# Tuning a nanobody against an Agrobacterium DUF6916 family protein

Target, a DUF6916 family protein from Agrobacterium: MTLDIATIRASLLQPYVGELFQMVHSPDLAIAVQLKRCSEFPEGKMQGTPRTPFSLEFEAEDETVPPFQWGDFSFFHPDVPAIGPVHVSRILNPTAPTRALFQVVFC

Starting nanobody, numbered sequentially along the chain: QVKLQESGGGLVQPGESLTLSCAVSVRGYDLLLMGWYRQAPGKQREMVASITEGGSANYLDSVKGRFTVSRDNTKNTVKLQMNSLKPEDTAIYYCNALASYDGDYDYYWGQGTQVTVSS

Folding the sequences together gives this model.
């Protein structure tokens, strides 16, 4: 089952903060990641849109991940319909500098 | 359409090894990920190991260095070699696959096999 990206909301993902997901680009690239943060940005909401913008931050379970700055990935968890493919950006992780942190934004 | 059958569970002493095996029967599906979850009494099910078609493996931190997942794409089997077993590894182990039919992804599960490490 795959979620409709236009209608996904922060409230769907909030219960899964702290849980592991599989972040998958291809049959050769999957990264186990923990959902660390689900944040809403009400001030970024455009007039007439049905959704408050939000972001998800995923931290890599392994300290070693392939080098990339961004890419398209799908996210899988047994109790959540599949999310993606979506644009994922690698961002700085000040609280755990040895672990990659990945961000997805939904506007 | 996707059927999974585990084998290899049992009762062992601390420090011993077990190999779990899972045969996956599929028609018309692509197997993106295969792997193992476990559920101990009173706890939530947790991922233990996963492996992609290309051989990229991921592990729960507490089993890294002790457990090894491997996959045979010709036979559609996945194995979990469990070394240096501890009482904390006692659980029902579930083979699992993340599989796609016509672009639609779902998780599929075996019935589970008991692993008991005596304390």
């Amino acid at each position: 089952m795959t979620l409709d990206i236009a209608t996904i909301r922060a409230s769907l993902l909030q219960p899964y903060v702290g849980e592991l997901f599989q972040m998958v680009h291809s049959p050769d690239l999957a990264i186990a990641v923990q959902l660390k943060r689900c944040s809403e940005f009400p001030e970024g909401k455009m007039q007439g849109t049905p959704r408050t913008p939000f972001s998800l931050e995923f931290e890599a379970e392994d300290e070693t991940v392939p080098p990339f700055q961004w890419g398209d990935f799908s996210f899988f968890h047994p109790d959540v319909p599949a999310i993606g493919p979506v644009h994922v950006s690698r961002i700085l992780n000040p609280t755990a500098p040895t672990r990659a942190l990945f961000q997805v934004v939904f506007c | 359409q996707v059927k999974l059958q585990e084998s290899g569970g049992g009762l062992v002493q601390p420090g011993e090894s077990l190999t779990l095996s899972c045969a996956v029967s599929v028609r018309g599906y692509d197997l993106l990920l295969m792997g193992w979850y476990r559920q101990a009494p009173g706890k939530q099910r947790e991922m233990v190991a996963s492996i992609t078609e290309g051989g990229s493996a991921n592990y729960l931190d507490s089993v890294k260095g002790r457990f090894t997942v491997s996959r045979d794409n010709t036979k559609n089997t996945v194995k979990l070699q469990m070394n240096s077993l501890k009482p904390e590894d006692t659980a029902i182990y579930y083979c699992n696959a993340l599989a796609s039919y016509d672009g639609d992804y779902d998780y599929y599960w075996g019935q589970g096999t008991q692993v008991t490490v005596s304390s």

All structures and outcomes here are computed predictions, not laboratory measurements.

## 1. L98->F

The starting nanobody is the first working design. Its L98, in CDR3, rests against the target's F76. With phenylalanine here, the mutant ranks worse. The ring reaches target Q22 and V24 as well as F76, but the nanobody docks differently, suggesting that the original arrangement lacks room for it.

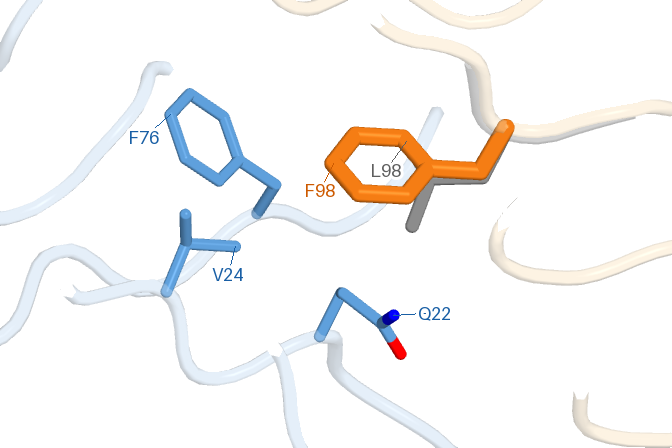
L98->F near target Q22, V24 and F76 (blue), with the old side chain gray, the new one orange and the old binder laid onto the new pose. The close-ups each come from a single predicted structure, whose polar contacts are dashed; the text follows the consensus of the predictions, so the two can differ.

## 2. T52->I/L98->V

T52, in CDR2, hydrogen-bonds to the backbone of target P27 and touches A30, while the binder's L98 meets target F76. Replacing both leaves predicted affinity about the same. I52 lies against target V24, P27, D28 and A30, and V98 still reaches F76. Losses elsewhere, including binder N58's hydrogen bonds to the target backbone, may offset the added packing. Neither mutation is kept.

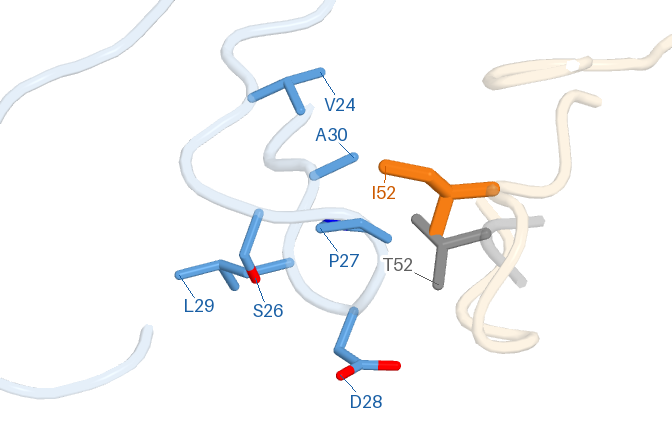
T52->I among target V24, S26, P27, D28, L29 and A30.

## 3. L32->S/G54->S

In CDR1, L32 covers target V24 and F76; in CDR2, G54 forms a backbone hydrogen bond with target P27. Serine at both sites is expected to reduce affinity sharply. No reliable pose emerges, so lost hydrophobic contact is only a guess, and neither mutation can be singled out.

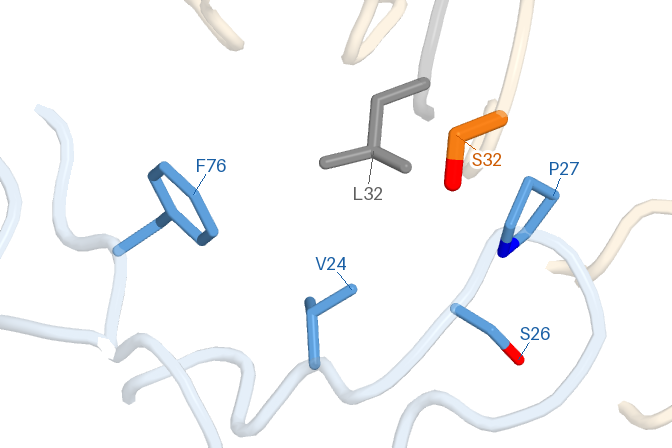
L32->S with target V24, S26, P27 and F76.

## 4. Y107->L

The CDR3 tyrosine Y107 lies across target F76, H77 and P78. Swapping it for leucine has a strongly negative predicted effect. The mutant cannot be placed with confidence, which hints that this patch needs a flat ring more than hydrophobicity alone.

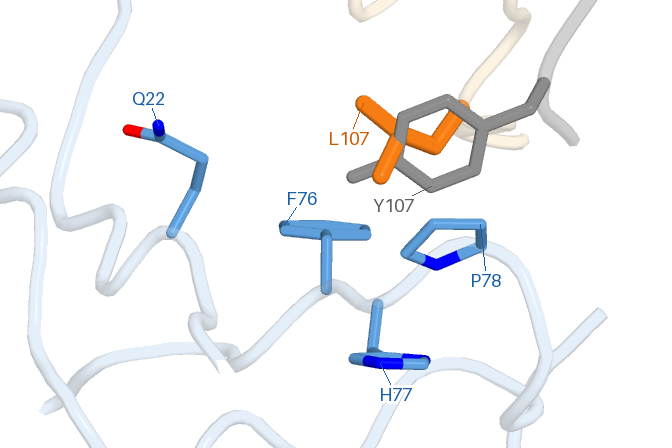
Y107->L beside target Q22, F76, H77 and P78.

## 5. S50->Y

S50, in CDR2, hydrogen-bonds to target Q22. The tyrosine mutant ranks far worse. Its ring leans on Q22 without that bond, and one possible cost is a hydroxyl pushed into the interface with no partner.

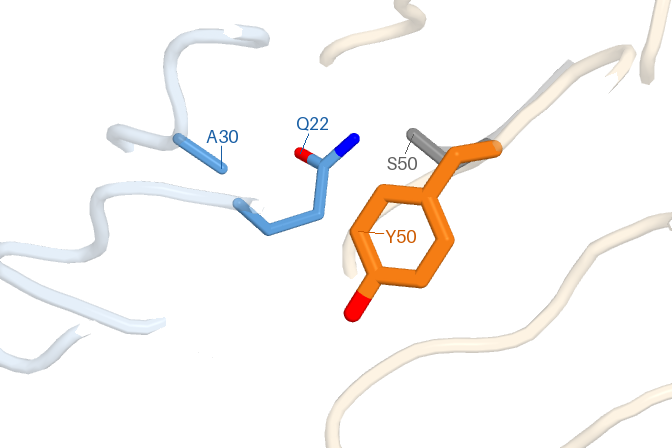
S50->Y next to target Q22 and A30.

## 6. T52->D

Aspartate replaces the threonine that bonds to target P27 and touches A30. This is predicted to destabilize the complex severely, and no dependable pose remains. A negative charge probably sits poorly beside target D28 and its nonpolar neighbors.

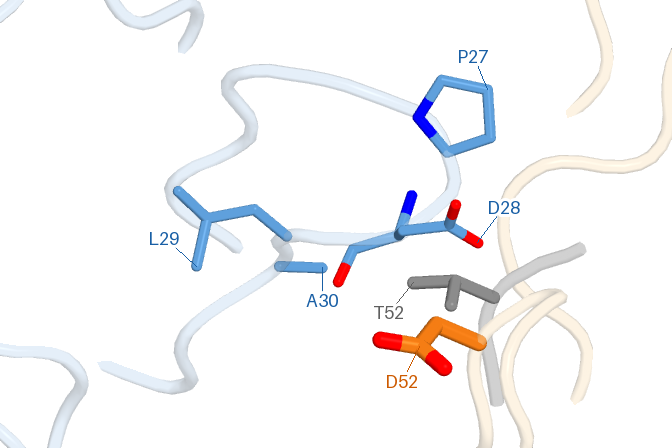
T52->D with target P27, D28, L29 and A30.

## 7. E53->L/Y107->N

E53, in CDR2, only grazes target P27, whereas Y107 spans target F76 through P78. The double mutant ranks worse. L53 gains packing and a backbone hydrogen bond with P27, but N107 hardly reaches H77 and P78. Losing the ring likely outweighs the gains in CDR2.

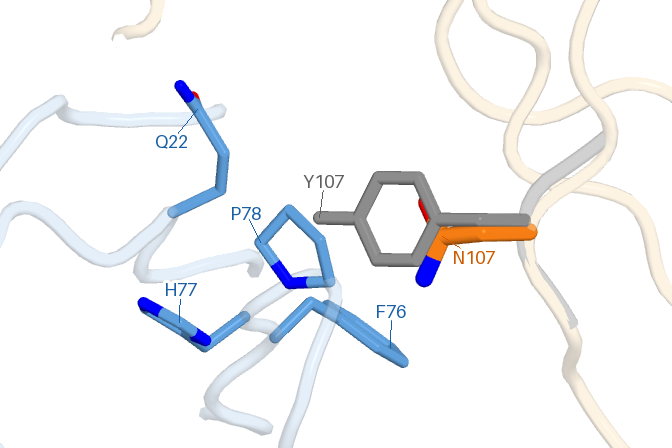
Y107->N near target Q22, F76, H77 and P78.

## 8. D106->K

This mutation reverses the charge of a CDR3 residue that hydrogen-bonds to the backbone of target M1. The predicted effect is neutral, and the working design stays as it is. Lysine finds no lasting partner on the target, so the original bond seems dispensable.

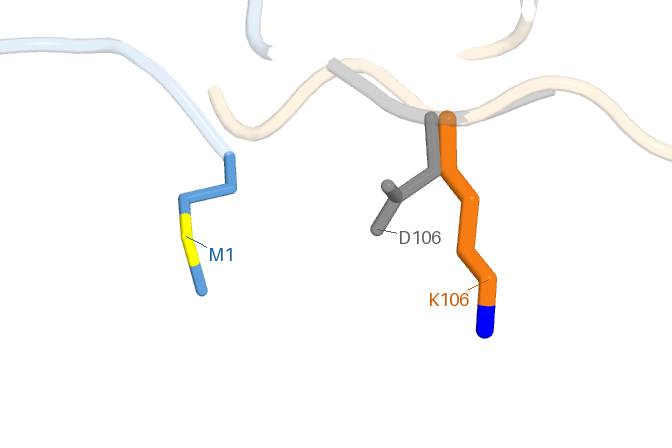
D106->K beside target M1.

## 9. G54->D/Y105->F

G54 pairs backbone to backbone with target P27. Y105, in CDR3, does the same with target M1 and also touches F76. Together, the mutations are expected to reduce affinity greatly, and the pose becomes uncertain. Aspartate near target D28 is a plausible culprit, but removing the tyrosine hydroxyl is not tested separately.

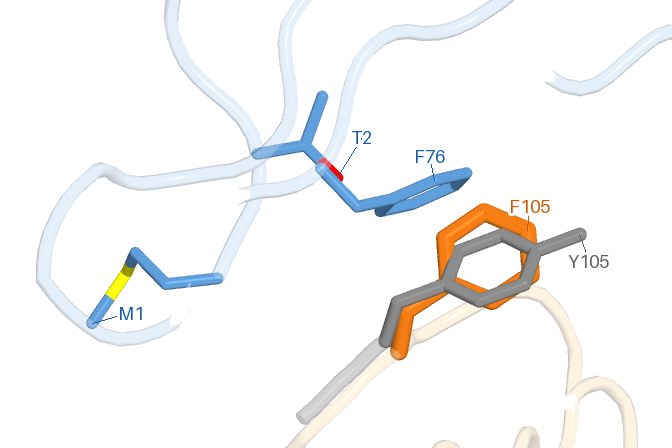
Y105->F with target M1, T2 and F76, the mutant laid onto the earlier design's pose.

## 10. L32->G

Glycine removes the side chain that covers target V24 and F76. The mutant ranks far worse. G32 merely brushes target P27, and the binder's T52, D61 and D104 lose polar contacts. The leucine appears to help seat the whole nanobody on the hydrophobic patch.

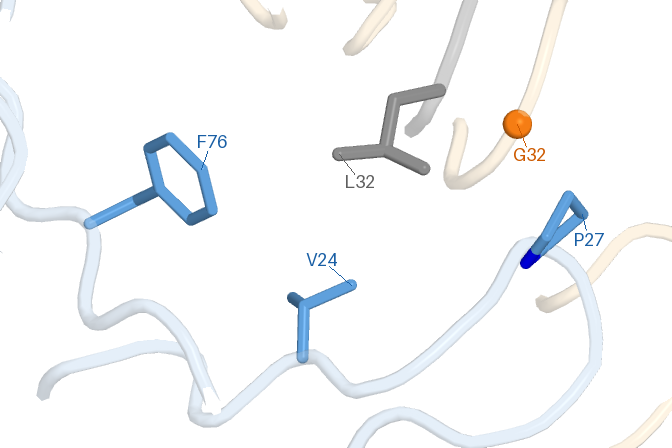
L32->G near target V24, P27 and F76.

## 11. G54->N/S56->R

Both sites are in CDR2, where G54 bonds to target P27 and S56 skims D28 and A30. The predicted effect is negative. N54 touches D28 and R56 bonds to the A30 backbone, but binder positions 52 and 54 lose their hydrogen bonds to P27. Glycine may be what lets this turn fit closely.

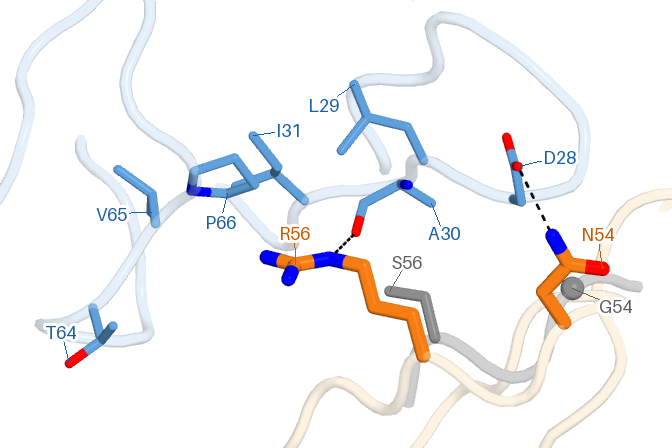
G54->N/S56->R with target D28 through I31 and T64 through P66.

## 12. S56->M

Now S56, with its faint contact to target D28 and A30, changes alone. Methionine is expected to enhance affinity, and this mutant becomes the working design. The long, flexible side chain settles against target L29, A30 and P66, probably covering nonpolar surface that serine leaves open. Binder E53 also gains a backbone hydrogen bond to target P27.

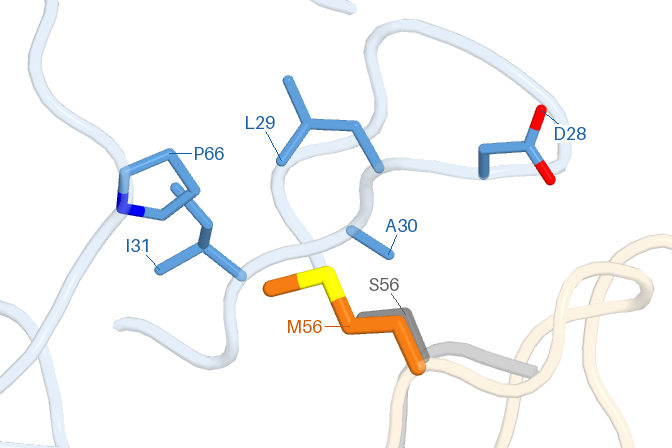
S56->M among target D28, L29, A30, I31 and P66.

## 13. T52->I/Y107->H

T52 bonds to target P27 and touches A30, while Y107 covers target F76, H77 and P78. The mutant ranks better, and both mutations join the working design. I52 trades the hydrogen bond for packing against target V24, P27, D28 and A30, and H107 keeps a ring against H77 and P78. Isoleucine's broader contact may help, but it is never tested alone, so the credit cannot be divided.

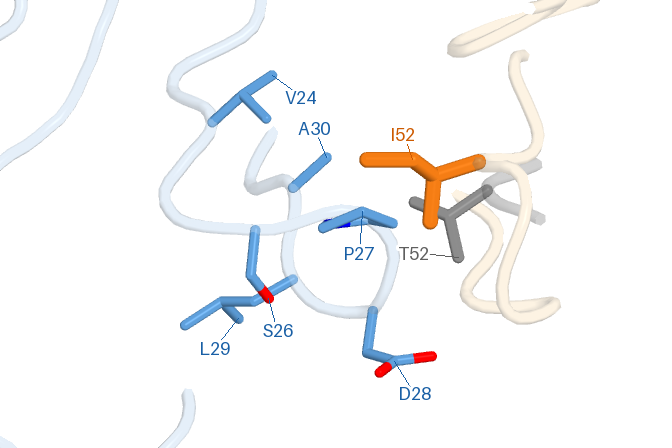
T52->I with target V24 and S26 through A30.

## 14. Y59->R

Y59, in CDR2, sits at the fringe of the interface, just reaching target E61. With arginine, the ranking is essentially unchanged, and the mutation is dropped. R59 remains at the fringe and forms no salt bridge, so an opposite charge nearby is apparently not enough.

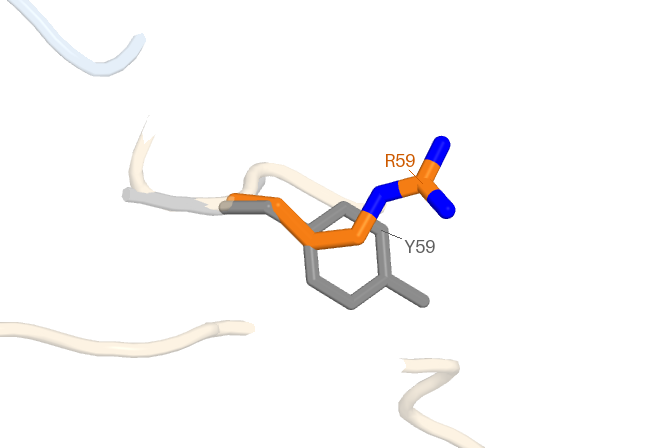
Y59->R, with no target residue close enough to draw.

## 15. L33->R/E53->Q

L33, in CDR1, rests on target Q22, and E53 now rests on target P27. Changing both is predicted to destabilize the complex greatly. There is no trustworthy pose to inspect, though a long, charged arginine in leucine's space seems the likelier problem.

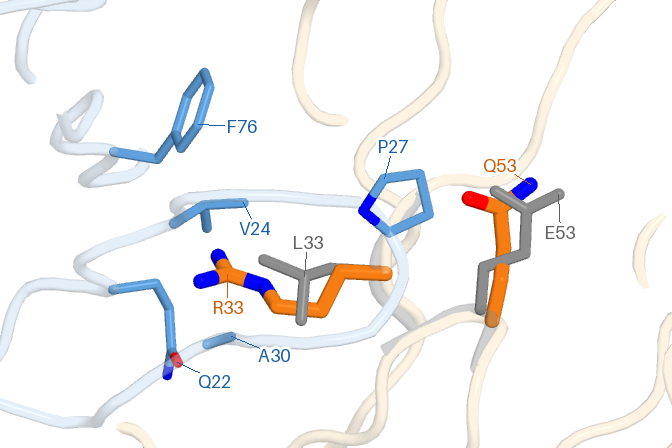
L33->R/E53->Q with target Q22, V24, P27, A30 and F76, the mutant laid onto the earlier design's pose.

## 16. L98->I

Isoleucine moves the branch point of the side chain facing target F76. The mutant ranks worse. I98 still touches F76, while binder L32 shifts its contacts and D106 loses its bond to target M1. These changes do not clearly explain the result.

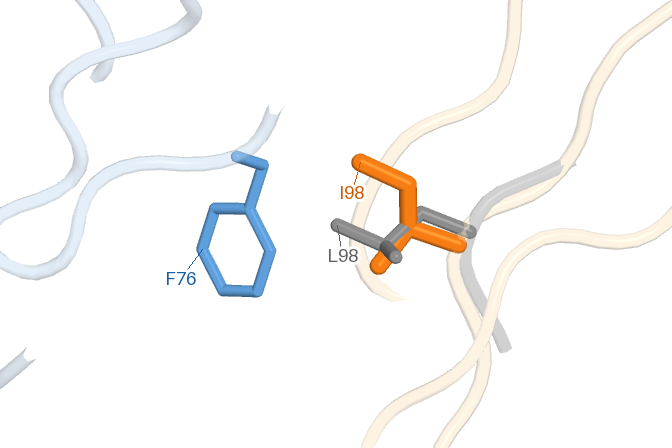
L98->I beside target F76.

## 17. S50->F

Phenylalanine replaces the serine that hydrogen-bonds to target Q22. The predicted effect is positive, and F50 enters the working design. Its ring lies over target Q22, A30 and A32. In the binder's framework, Y37 now bonds to Q22, and M47 gains contact with target F21 and Q22. The contrast with tyrosine suggests that the site accepts a ring but not its hydroxyl, although that mutant lacked M56, I52 and H107.

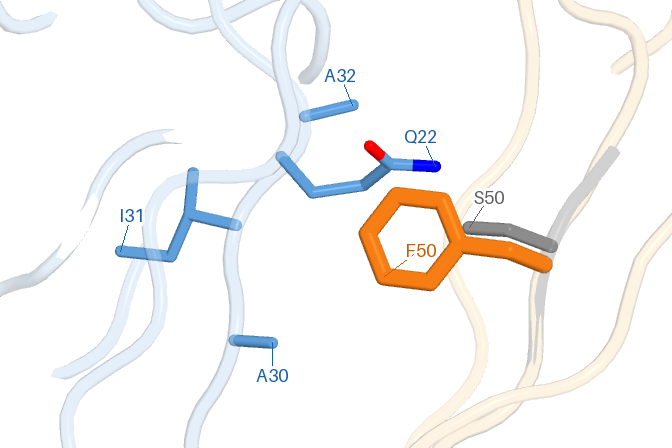
S50->F with target Q22, A30, I31 and A32.

## 18. E53->D/Y105->V

E53 touches target P27, and Y105 contacts target M1 and F76. Shortening both is expected to reduce affinity. V105 retains its contacts. D53 gains a backbone bond to P27 but brings its charge close to target D28, and binder I52 and G54 lose their hold on P27. Repulsion may be unsettling CDR2, though valine could contribute too.

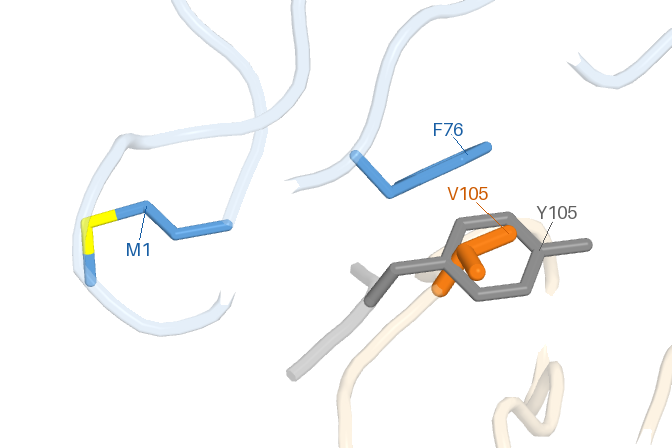
Y105->V near target M1 and F76.

## The final design

The best design is mutant 17, which carries S50->F/T52->I/S56->M/Y107->H. It ranks far better than the starting nanobody, and its interface is predicted with confidence.

Final sequence: QVKLQESGGGLVQPGESLTLSCAVSVRGYDLLLMGWYRQAPGKQREMVAFIIEGGMANYLDSVKGRFTVSRDNTKNTVKLQMNSLKPEDTAIYYCNALASYDGDYDHYWGQGTQVTVSS

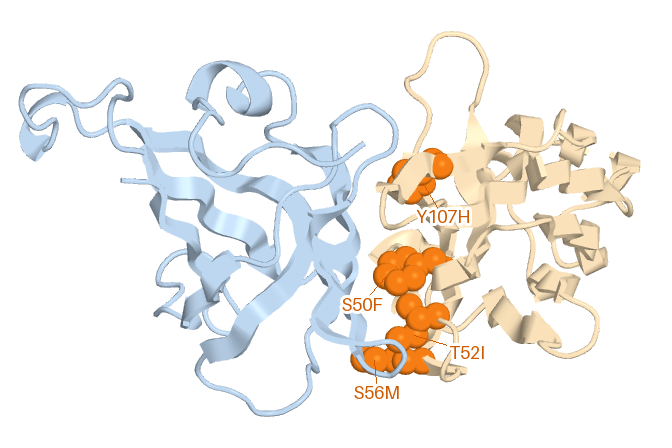
The final complex, with the target pale blue, the binder pale orange and the side chains that differ from the start as orange spheres.

## What this target wants

The predictions favor nonpolar side chains in CDR2: phenylalanine at 50 over target Q22, A30 and A32, and methionine at 56 toward target L29 and P66. Isoleucine at 52 fits along target P27 through A30, though its gain comes paired with H107. Glycine is the safest choice at 54, preserving the backbone bond to P27.

Around target V24, F76 and P78, they favor leucine at binder positions 32 and 98 and a ring at 107. L33 is best left against target Q22. Polar contacts complete the modelled interface: binder Y37 bonds to Q22, N58 to the target's A30 and A32 backbone, and D104 and Y105 to target M1. Framework R45, D61 and K64 form salt bridges with target D79, R99 and D62, respectively.

The predictions disfavor shrinking L32, reshaping L98 to phenylalanine or isoleucine, removing the ring at 107 and placing tyrosine at 50. Every mutant with a new aspartate at binder positions 52 to 54, near target D28, also ranks worse.